# Replacements in a minibinder against a MaoC-like protein

The starting design is a 65-residue minibinder with helices and a strand, and modelling cannot place it reliably on its target, a MaoC-like domain-containing protein from Bacillales.

Target sequence: MKYHEIMIDEKFKSASYTVTKEEIMEFASQFDPQYMHIDEEKAKQSMFKGIIASGLHTLCISFKLWTDMNILGEDIIAGTGVNNLKFTKPVYPEDTLYVTAEVIKKTDKTKSGEVTLLLTSYNYDDIQVLQAEISALVSK

Starting binder: GLSPEEREMLRSMMRFMARELRRAMERGESFSFKLKEDGSYEADSPAARALAAMMAFMAALLAKS

Structure prediction before any mutation:
Amino acid sequence: MKYHEIMIDEKFKSASYTVTKEEIMEFASQFDPQYMHIDEEKAKQSMFKGIIASGLHTLCISFKLWTDMNILGEDIIAGTGVNNLKFTKPVYPEDTLYVTAEVIKKTDKTKSGEVTLLLTSYNYDDIQVLQAEISALVSK
Amino acid sequence: GLSPEEREMLRSMMRFMARELRRAMERGESFSFKLKEDGSYEADSPAARALAAMMAFMAALLAKS
Repeated sequence: MKYHEIMIDEKFKSASYTVTKEEIMEFASQFDPQYMHIDEEKAKQSMFKGIIASGLHTLCISFKLWTDMNILGEDIIAGTGVNNLKFTKPVYPEDTLYVTAEVIKKTDKTKSGEVTLLLTSYNYDDIQVLQAEISALVSK
Repeated sequence: GLSPEEREMLRSMMRFMARELRRAMERGESFSFKLKEDGSYEADSPAARALAAMMAFMAALLAKS
């Protein structure tokens, strides 16, 4: 979608992604080897009561789900920022995630426009696990 | 693909980013970064700087192809 085709309050919803325990532990073993992500026995004794996904893993899944919707397509010029990124609930093995993206701001520029979307990731119980304001330059 | 050196750098950057995201979560902090018109990133925390650096590194790897 081009800058002028994108409307404030327009909302998009992704397909779903189910994260497995094996994926969580493999990702964390490489990139975030903390006990709550890789050691089942210690994780069970923690405040989380079991293995949880790394926050970085949840962020990667969330961006994948957003990118797969291909809303901006080839009209994206560049990502310009992320504001107010928050992780609000843990992600557990076999959780099914999806994202919504809502257009919250547009800023007209000379040769392009900047669009800001509120990206929210949910589990299958519709509980928010992540939220951020993502922005990009989009061609006119 | 990535060279062995590029893979190890990516692993190190992702480990740093994961650690900084965990610290931000434990403190109830949010974080932000923004690409400025001069191509530099403005970031409000170590976690935001790590995310911006990882994105810049990934962009450079893609441009190498």

All structures and binding effects here are computed predictions, not laboratory measurements. Every replacement is in the binder, and each design is made from and compared with the running best, initially the starting design.

## Design 1

Q: The binder's strand residue S32 has no established target contacts. What does S32→D do?

A: It is predicted to be deleterious and is dropped. The binder still has no reliable placement, so contacts cannot explain the decline.

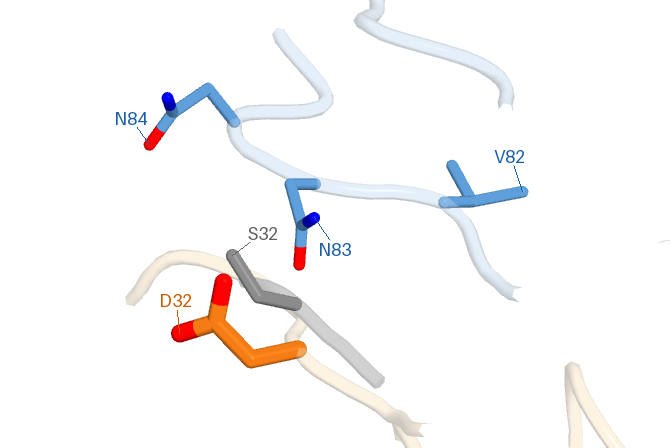
S32→D near target V82, N83 and N84, with the old side chain gray, the new one orange and target residues blue. Each close-up shows one of several predicted models, with close polar atoms joined by dashes; the text counts only contacts that most of the models share.

## Design 2

Q: The binder's F31, on the same strand, also lacks known partners. How does F31→Y, which adds a hydroxyl, fare?

A: Tyrosine is predicted to be deleterious and is not kept. Docking remains uncertain, leaving the cause open.

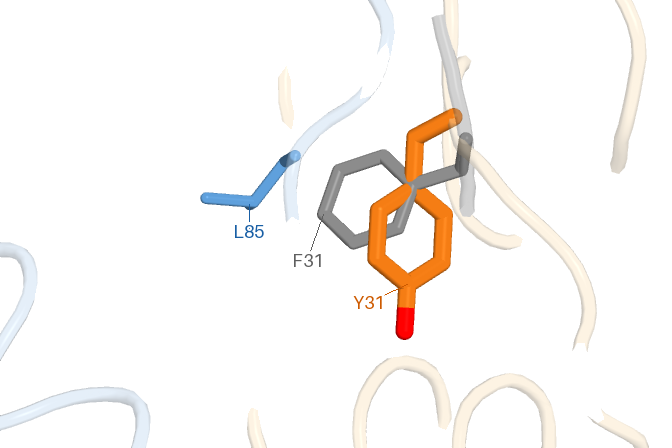
F31→Y near target L85.

## Design 3

Q: M25 lies in the binder's first helix, with no dependable contacts. What follows from M25→L?

A: The predicted effect is deleterious, so methionine stays. Leucine is branched and less flexible, but without a trustworthy complex it is unclear whether that matters.

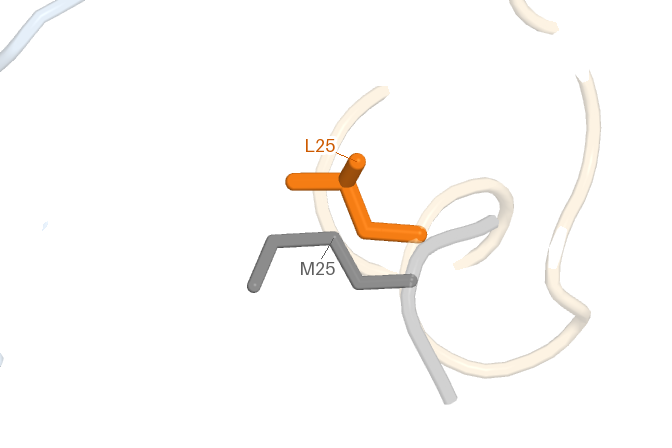
M25→L, with the old binder laid onto the new pose and no target residue close enough to draw.

## Design 4

Q: R15→Q removes a positive charge from the first helix, where the binder's contacts are undetermined. Does it matter?

A: The replacement is predicted to be neutral, and the binder still finds no clear position. The starting design remains the running best.

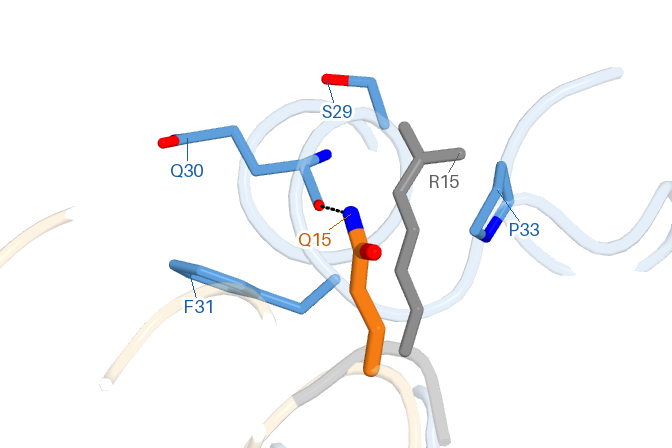
R15→Q near target S29, Q30, F31 and P33.

## Design 5

Q: What happens when the binder's F31, with no established partners, loses its ring through F31→L?

A: This is predicted to be beneficial and becomes the running best. The binder now docks, with L31 making backbone hydrogen bonds to the backbone of target N84 and L85. A smaller hydrophobic side chain may let the strands pair more easily than phenylalanine or tyrosine does.

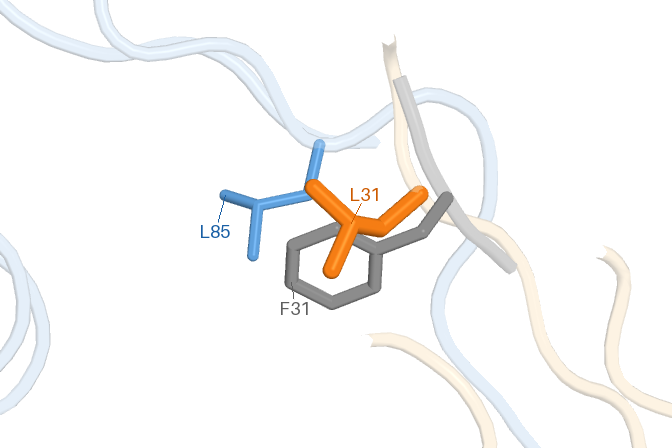
F31→L beside target L85.

## Design 6

Q: In the binder's first helix, M17 rests against target L56. Its strand residue F33 packs against target G81 and V82, pairing backbones with V82. What do M17→Q and F33→L do together?

A: The pair is predicted to be strongly deleterious and is discarded. The binder loses its defined placement. A polar glutamine may suit the greasy L56 poorly, though either replacement could be responsible.

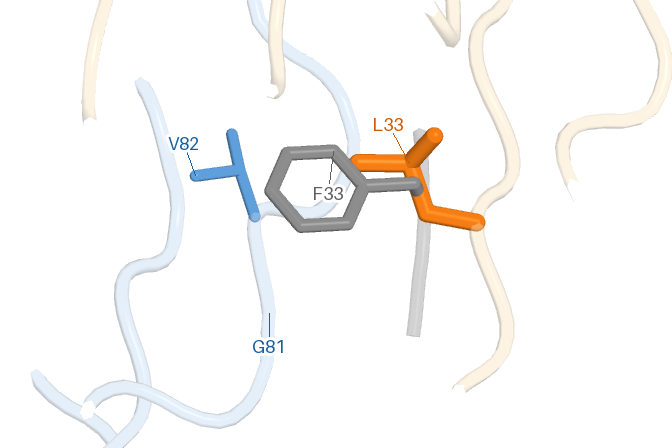
F33→L near target G81 and V82, with the variant laid onto the earlier design's pose.

## Design 7

Q: With binder M17 again on target L56, and binder F33 on target G81 and V82, how do M17→L and F33→V fare?

A: Together they are predicted to be beneficial, and both join the running best. L17 still meets target L56, while V33 keeps the backbone pairing with target V82 but sheds the ring's packing. Binder L31 gains packing against target L85, and binder S32 loses a hydrogen bond to target N83. Leucine preserves a hydrophobic contact and valine favors strands, but their contributions cannot be separated.

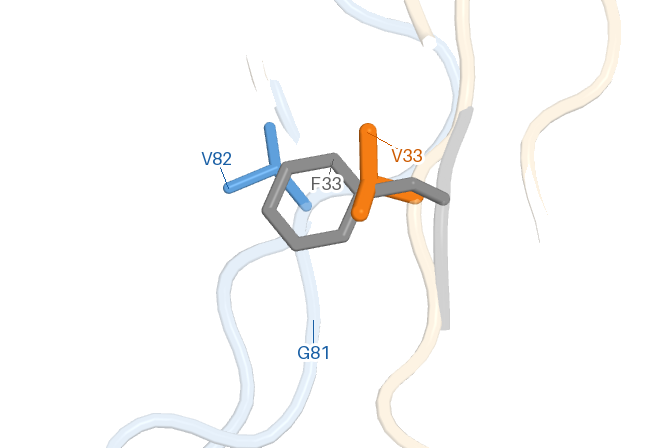
F33→V beside target G81 and V82.

## Design 8

Q: On the binder's strand, V33 pairs backbones with target V82, and L35 both pairs with and packs against target T80. What comes of V33→I with L35→P?

A: A strongly deleterious effect is predicted, and neither is kept. The complex is no longer well defined. Proline lacks a backbone NH and disrupts strands, making it the likelier cause, although isoleucine is not tested alone.

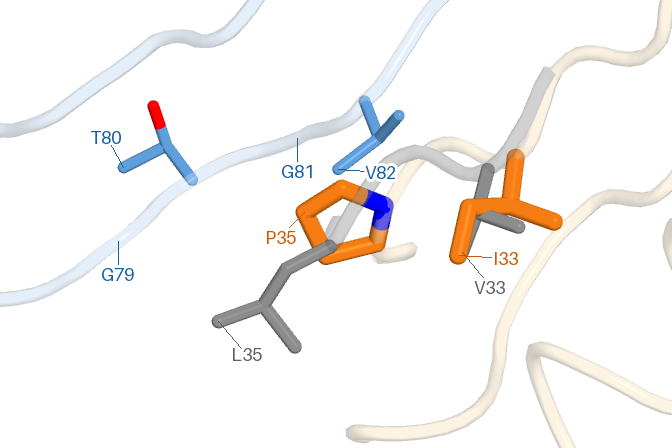
V33→I and L35→P near target G79, T80, G81 and V82.

## Design 9

Q: L51, in the binder's second helix, leans on target V82. What is the effect of L51→T?

A: Threonine is predicted to be strongly deleterious, so leucine stays. No reliable docking survives. The shorter, more polar side chain probably covers V82 poorly and may also destabilize the helix.

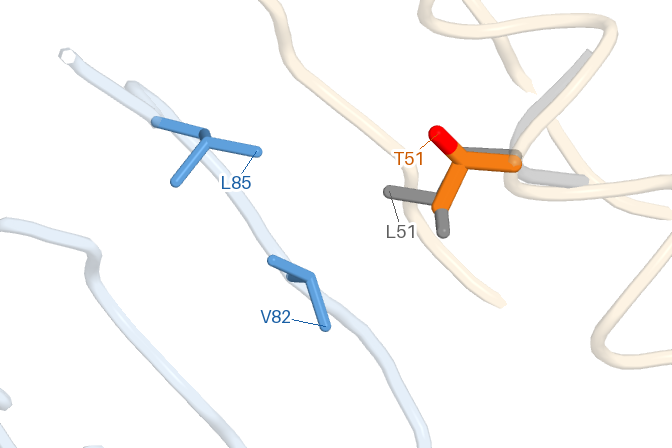
L51→T near target V82 and L85.

## Design 10

Q: The binder's S32 lies against target N83 and hydrogen-bonds to the backbone of target N84. What does S32→T change?

A: It is predicted to be neutral, and the running best stands. T32 keeps those contacts and adds a hydrogen bond to target N83, while binder S30 gains one to target N84. The retained hydroxyl may explain the tolerance, but the added bonds bring no evident advantage.

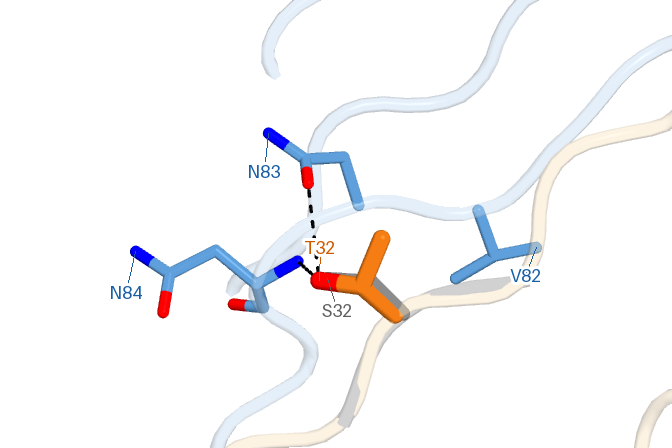
S32→T beside target V82, N83 and N84.

## Design 11

Q: A18, in the binder's first helix, sits against target D32 and L56. How does A18→N fare?

A: The prediction is strongly deleterious, and alanine is retained. The binder's position becomes uncertain. This spot probably leaves little room for a larger, polar side chain, and asparagine is also a weaker helix former.

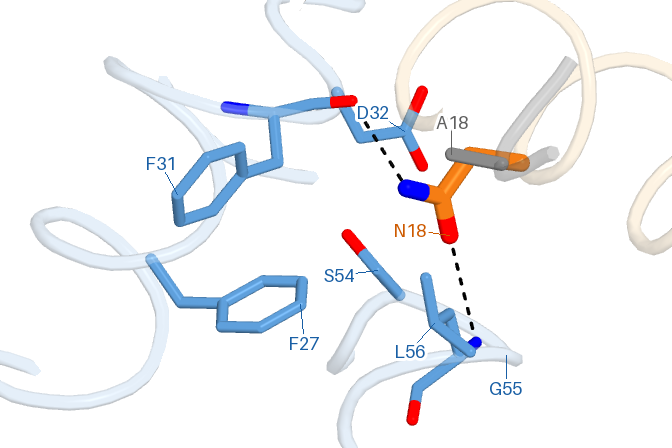
A18→N near target F27, F31, D32, S54, G55 and L56.

## Design 12

Q: The binder's strand residue K34 only grazes target T80 and G81. What does K34→Q do?

A: Glutamine is predicted to be beneficial and enters the running best. It hydrogen-bonds to target N83 and the backbone of target T80. Its amide can both donate and accept, which likely suits these polar groups better than lysine's charged tip.

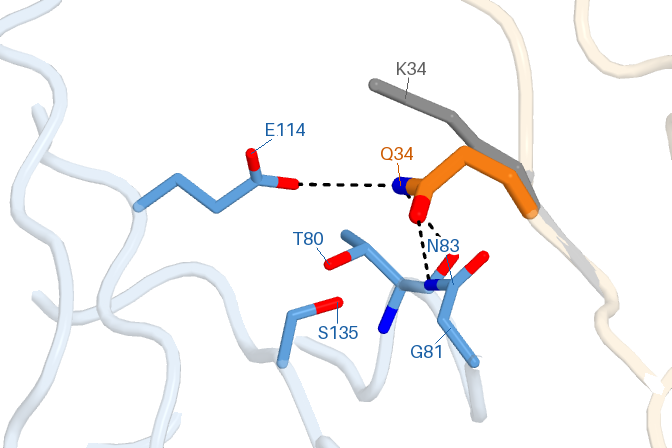
K34→Q near target T80, G81, N83, E114 and S135.

## Design 13

Q: Binder Q34 bonds to target T80 and N83, and binder L35 pairs with and packs against target T80. What follows from Q34→H with L35→N?

A: The combination is predicted to be strongly deleterious and is set aside. H34 merely brushes target T80, G81 and E114, whereas N35 keeps leucine's contacts. Losing glutamine's hydrogen bonds is a plausible cause, though the added polarity at position 35 may contribute.

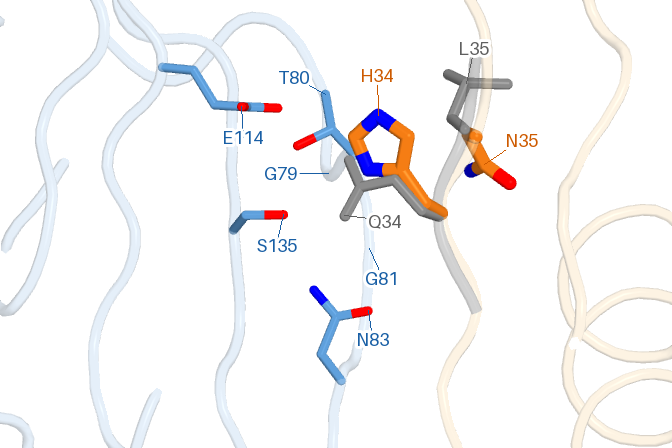
Q34→H and L35→N near target G79, T80, G81, N83, E114 and S135.

## Design 14

Q: The binder's loop residue E37 forms a salt bridge with target K109, and its L51 packs against target V82. How do E37→Y and L51→F fare?

A: They are predicted to be strongly deleterious, and both are dropped. Y37 loses the salt bridge and hardly reaches target L137, while F51 contacts target L59 as well as V82. Binder R15 gains a hydrogen bond to the backbone of target S29, binder R22 shifts from target Q34 to target M36, and the binder's own Q34 loses its bond to target T80. The missing charge pair, a shift forced by the ring, or both may be responsible.

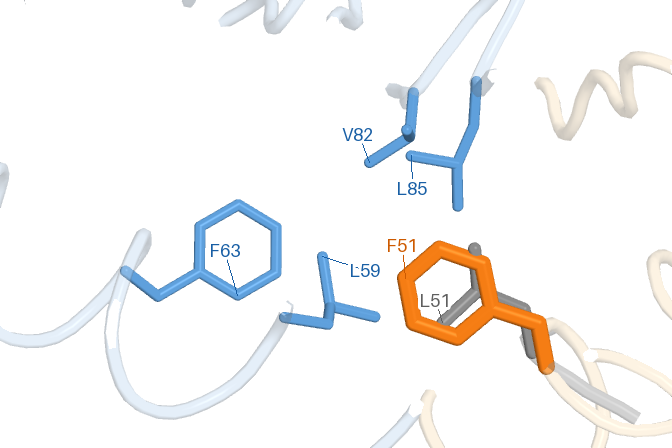
L51→F near target L59, F63, V82 and L85.

## Design 15

Q: L62, late in the binder's second helix, has no persistent contact with the target. What does L62→K do?

A: Lysine is predicted to be beneficial and is carried into the running best. It only skims target I77, so contacts do not explain the gain. A charged residue may simply suit this position better if it is exposed to water.

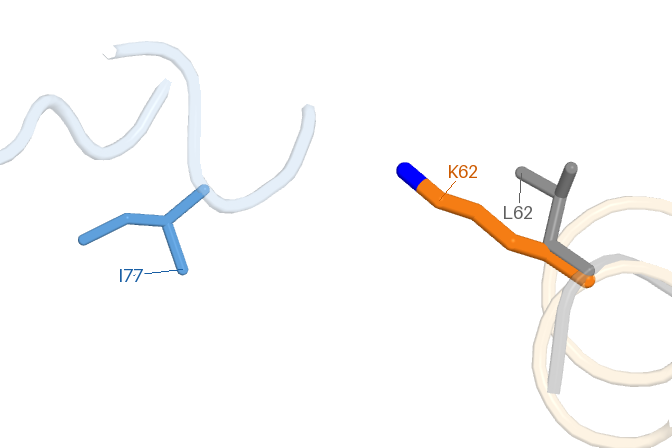
L62→K near target I77.

## Design 16

Q: M55, also in the binder's second helix, lightly touches target G81. What comes of M55→V?

A: This replacement is predicted to be strongly deleterious and is not kept. V55 has no lasting target contact, while binder R15 gains a hydrogen bond to the backbone of target S29. So small a contact loss hardly explains the drop; valine may weaken the helix or the binder's internal packing.

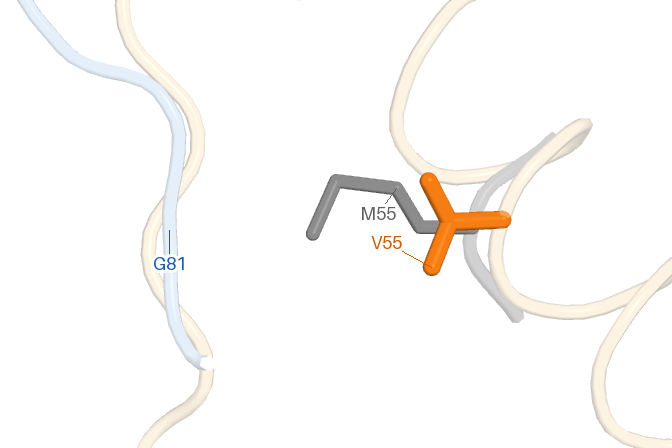
M55→V near target G81.

## Design 17

Q: Binder Q34 hydrogen-bonds to target N83 and the backbone of target T80. What is the effect of Q34→F?

A: Phenylalanine is predicted to be strongly deleterious, so glutamine stays. F34 packs against target N83, and binder S30 gains packing with target K86, but glutamine's hydrogen bonds vanish. This lone replacement suggests that position 34 needs well-placed polar bonding more than bulk.

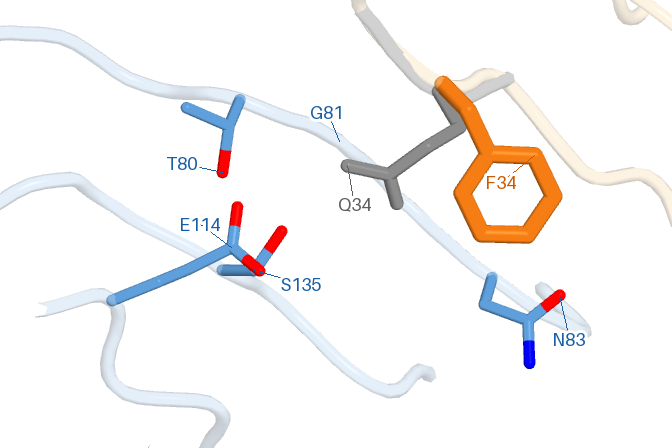
Q34→F near target T80, G81, N83, E114 and S135.

## What the target wants from a binder

The best overall is design 15, carrying M17→L, F31→L, F33→V, K34→Q and L62→K. Its predicted binding is far better than the starting design's, and its interface is modelled with confidence.

Final binder: GLSPEEREMLRSMMRFLARELRRAMERGESLSVQLKEDGSYEADSPAARALAAMMAFMAALKAKS

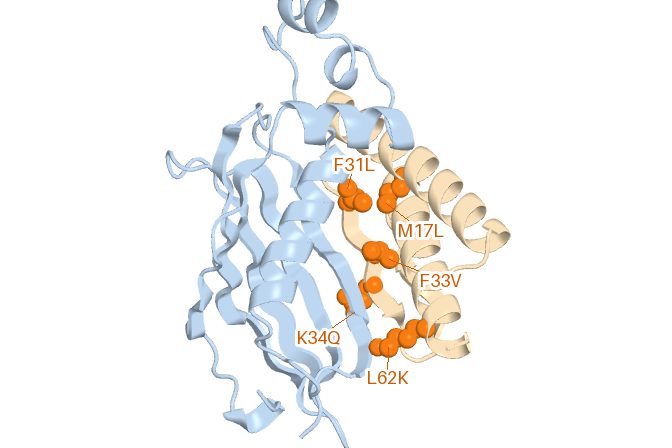
The whole final complex, with the target pale blue, the binder pale orange and side chains that differ from the start as orange spheres.

The predictions favor a binder strand that pairs with the target from T80 to L85. Binder positions 31, 33 and 35 carry the backbone bonds, with leucine, valine and leucine adding hydrophobic packing. Between them, position 32 suits serine or threonine, and position 34 suits glutamine. Just beyond, binder E37 offers a negative charge to target K109.

The binder's first helix supplies a largely hydrophobic face: M14, L17, a small A18, L21 and M25 together cover target F27, F31, L56 and F87. Binder R11, R15 and R22 meet the target around Q30 to Q34. In the second helix, the predictions favor leucine at 51 against target V82, methionine at 55 and lysine at 62.

They disfavor aromatic rings at binder positions 31 and 34, asparagine at 18, threonine at 51 and valine at 55. Proline in the pairing strand and loss of the E37 salt bridge also look risky, though each appears only alongside another replacement.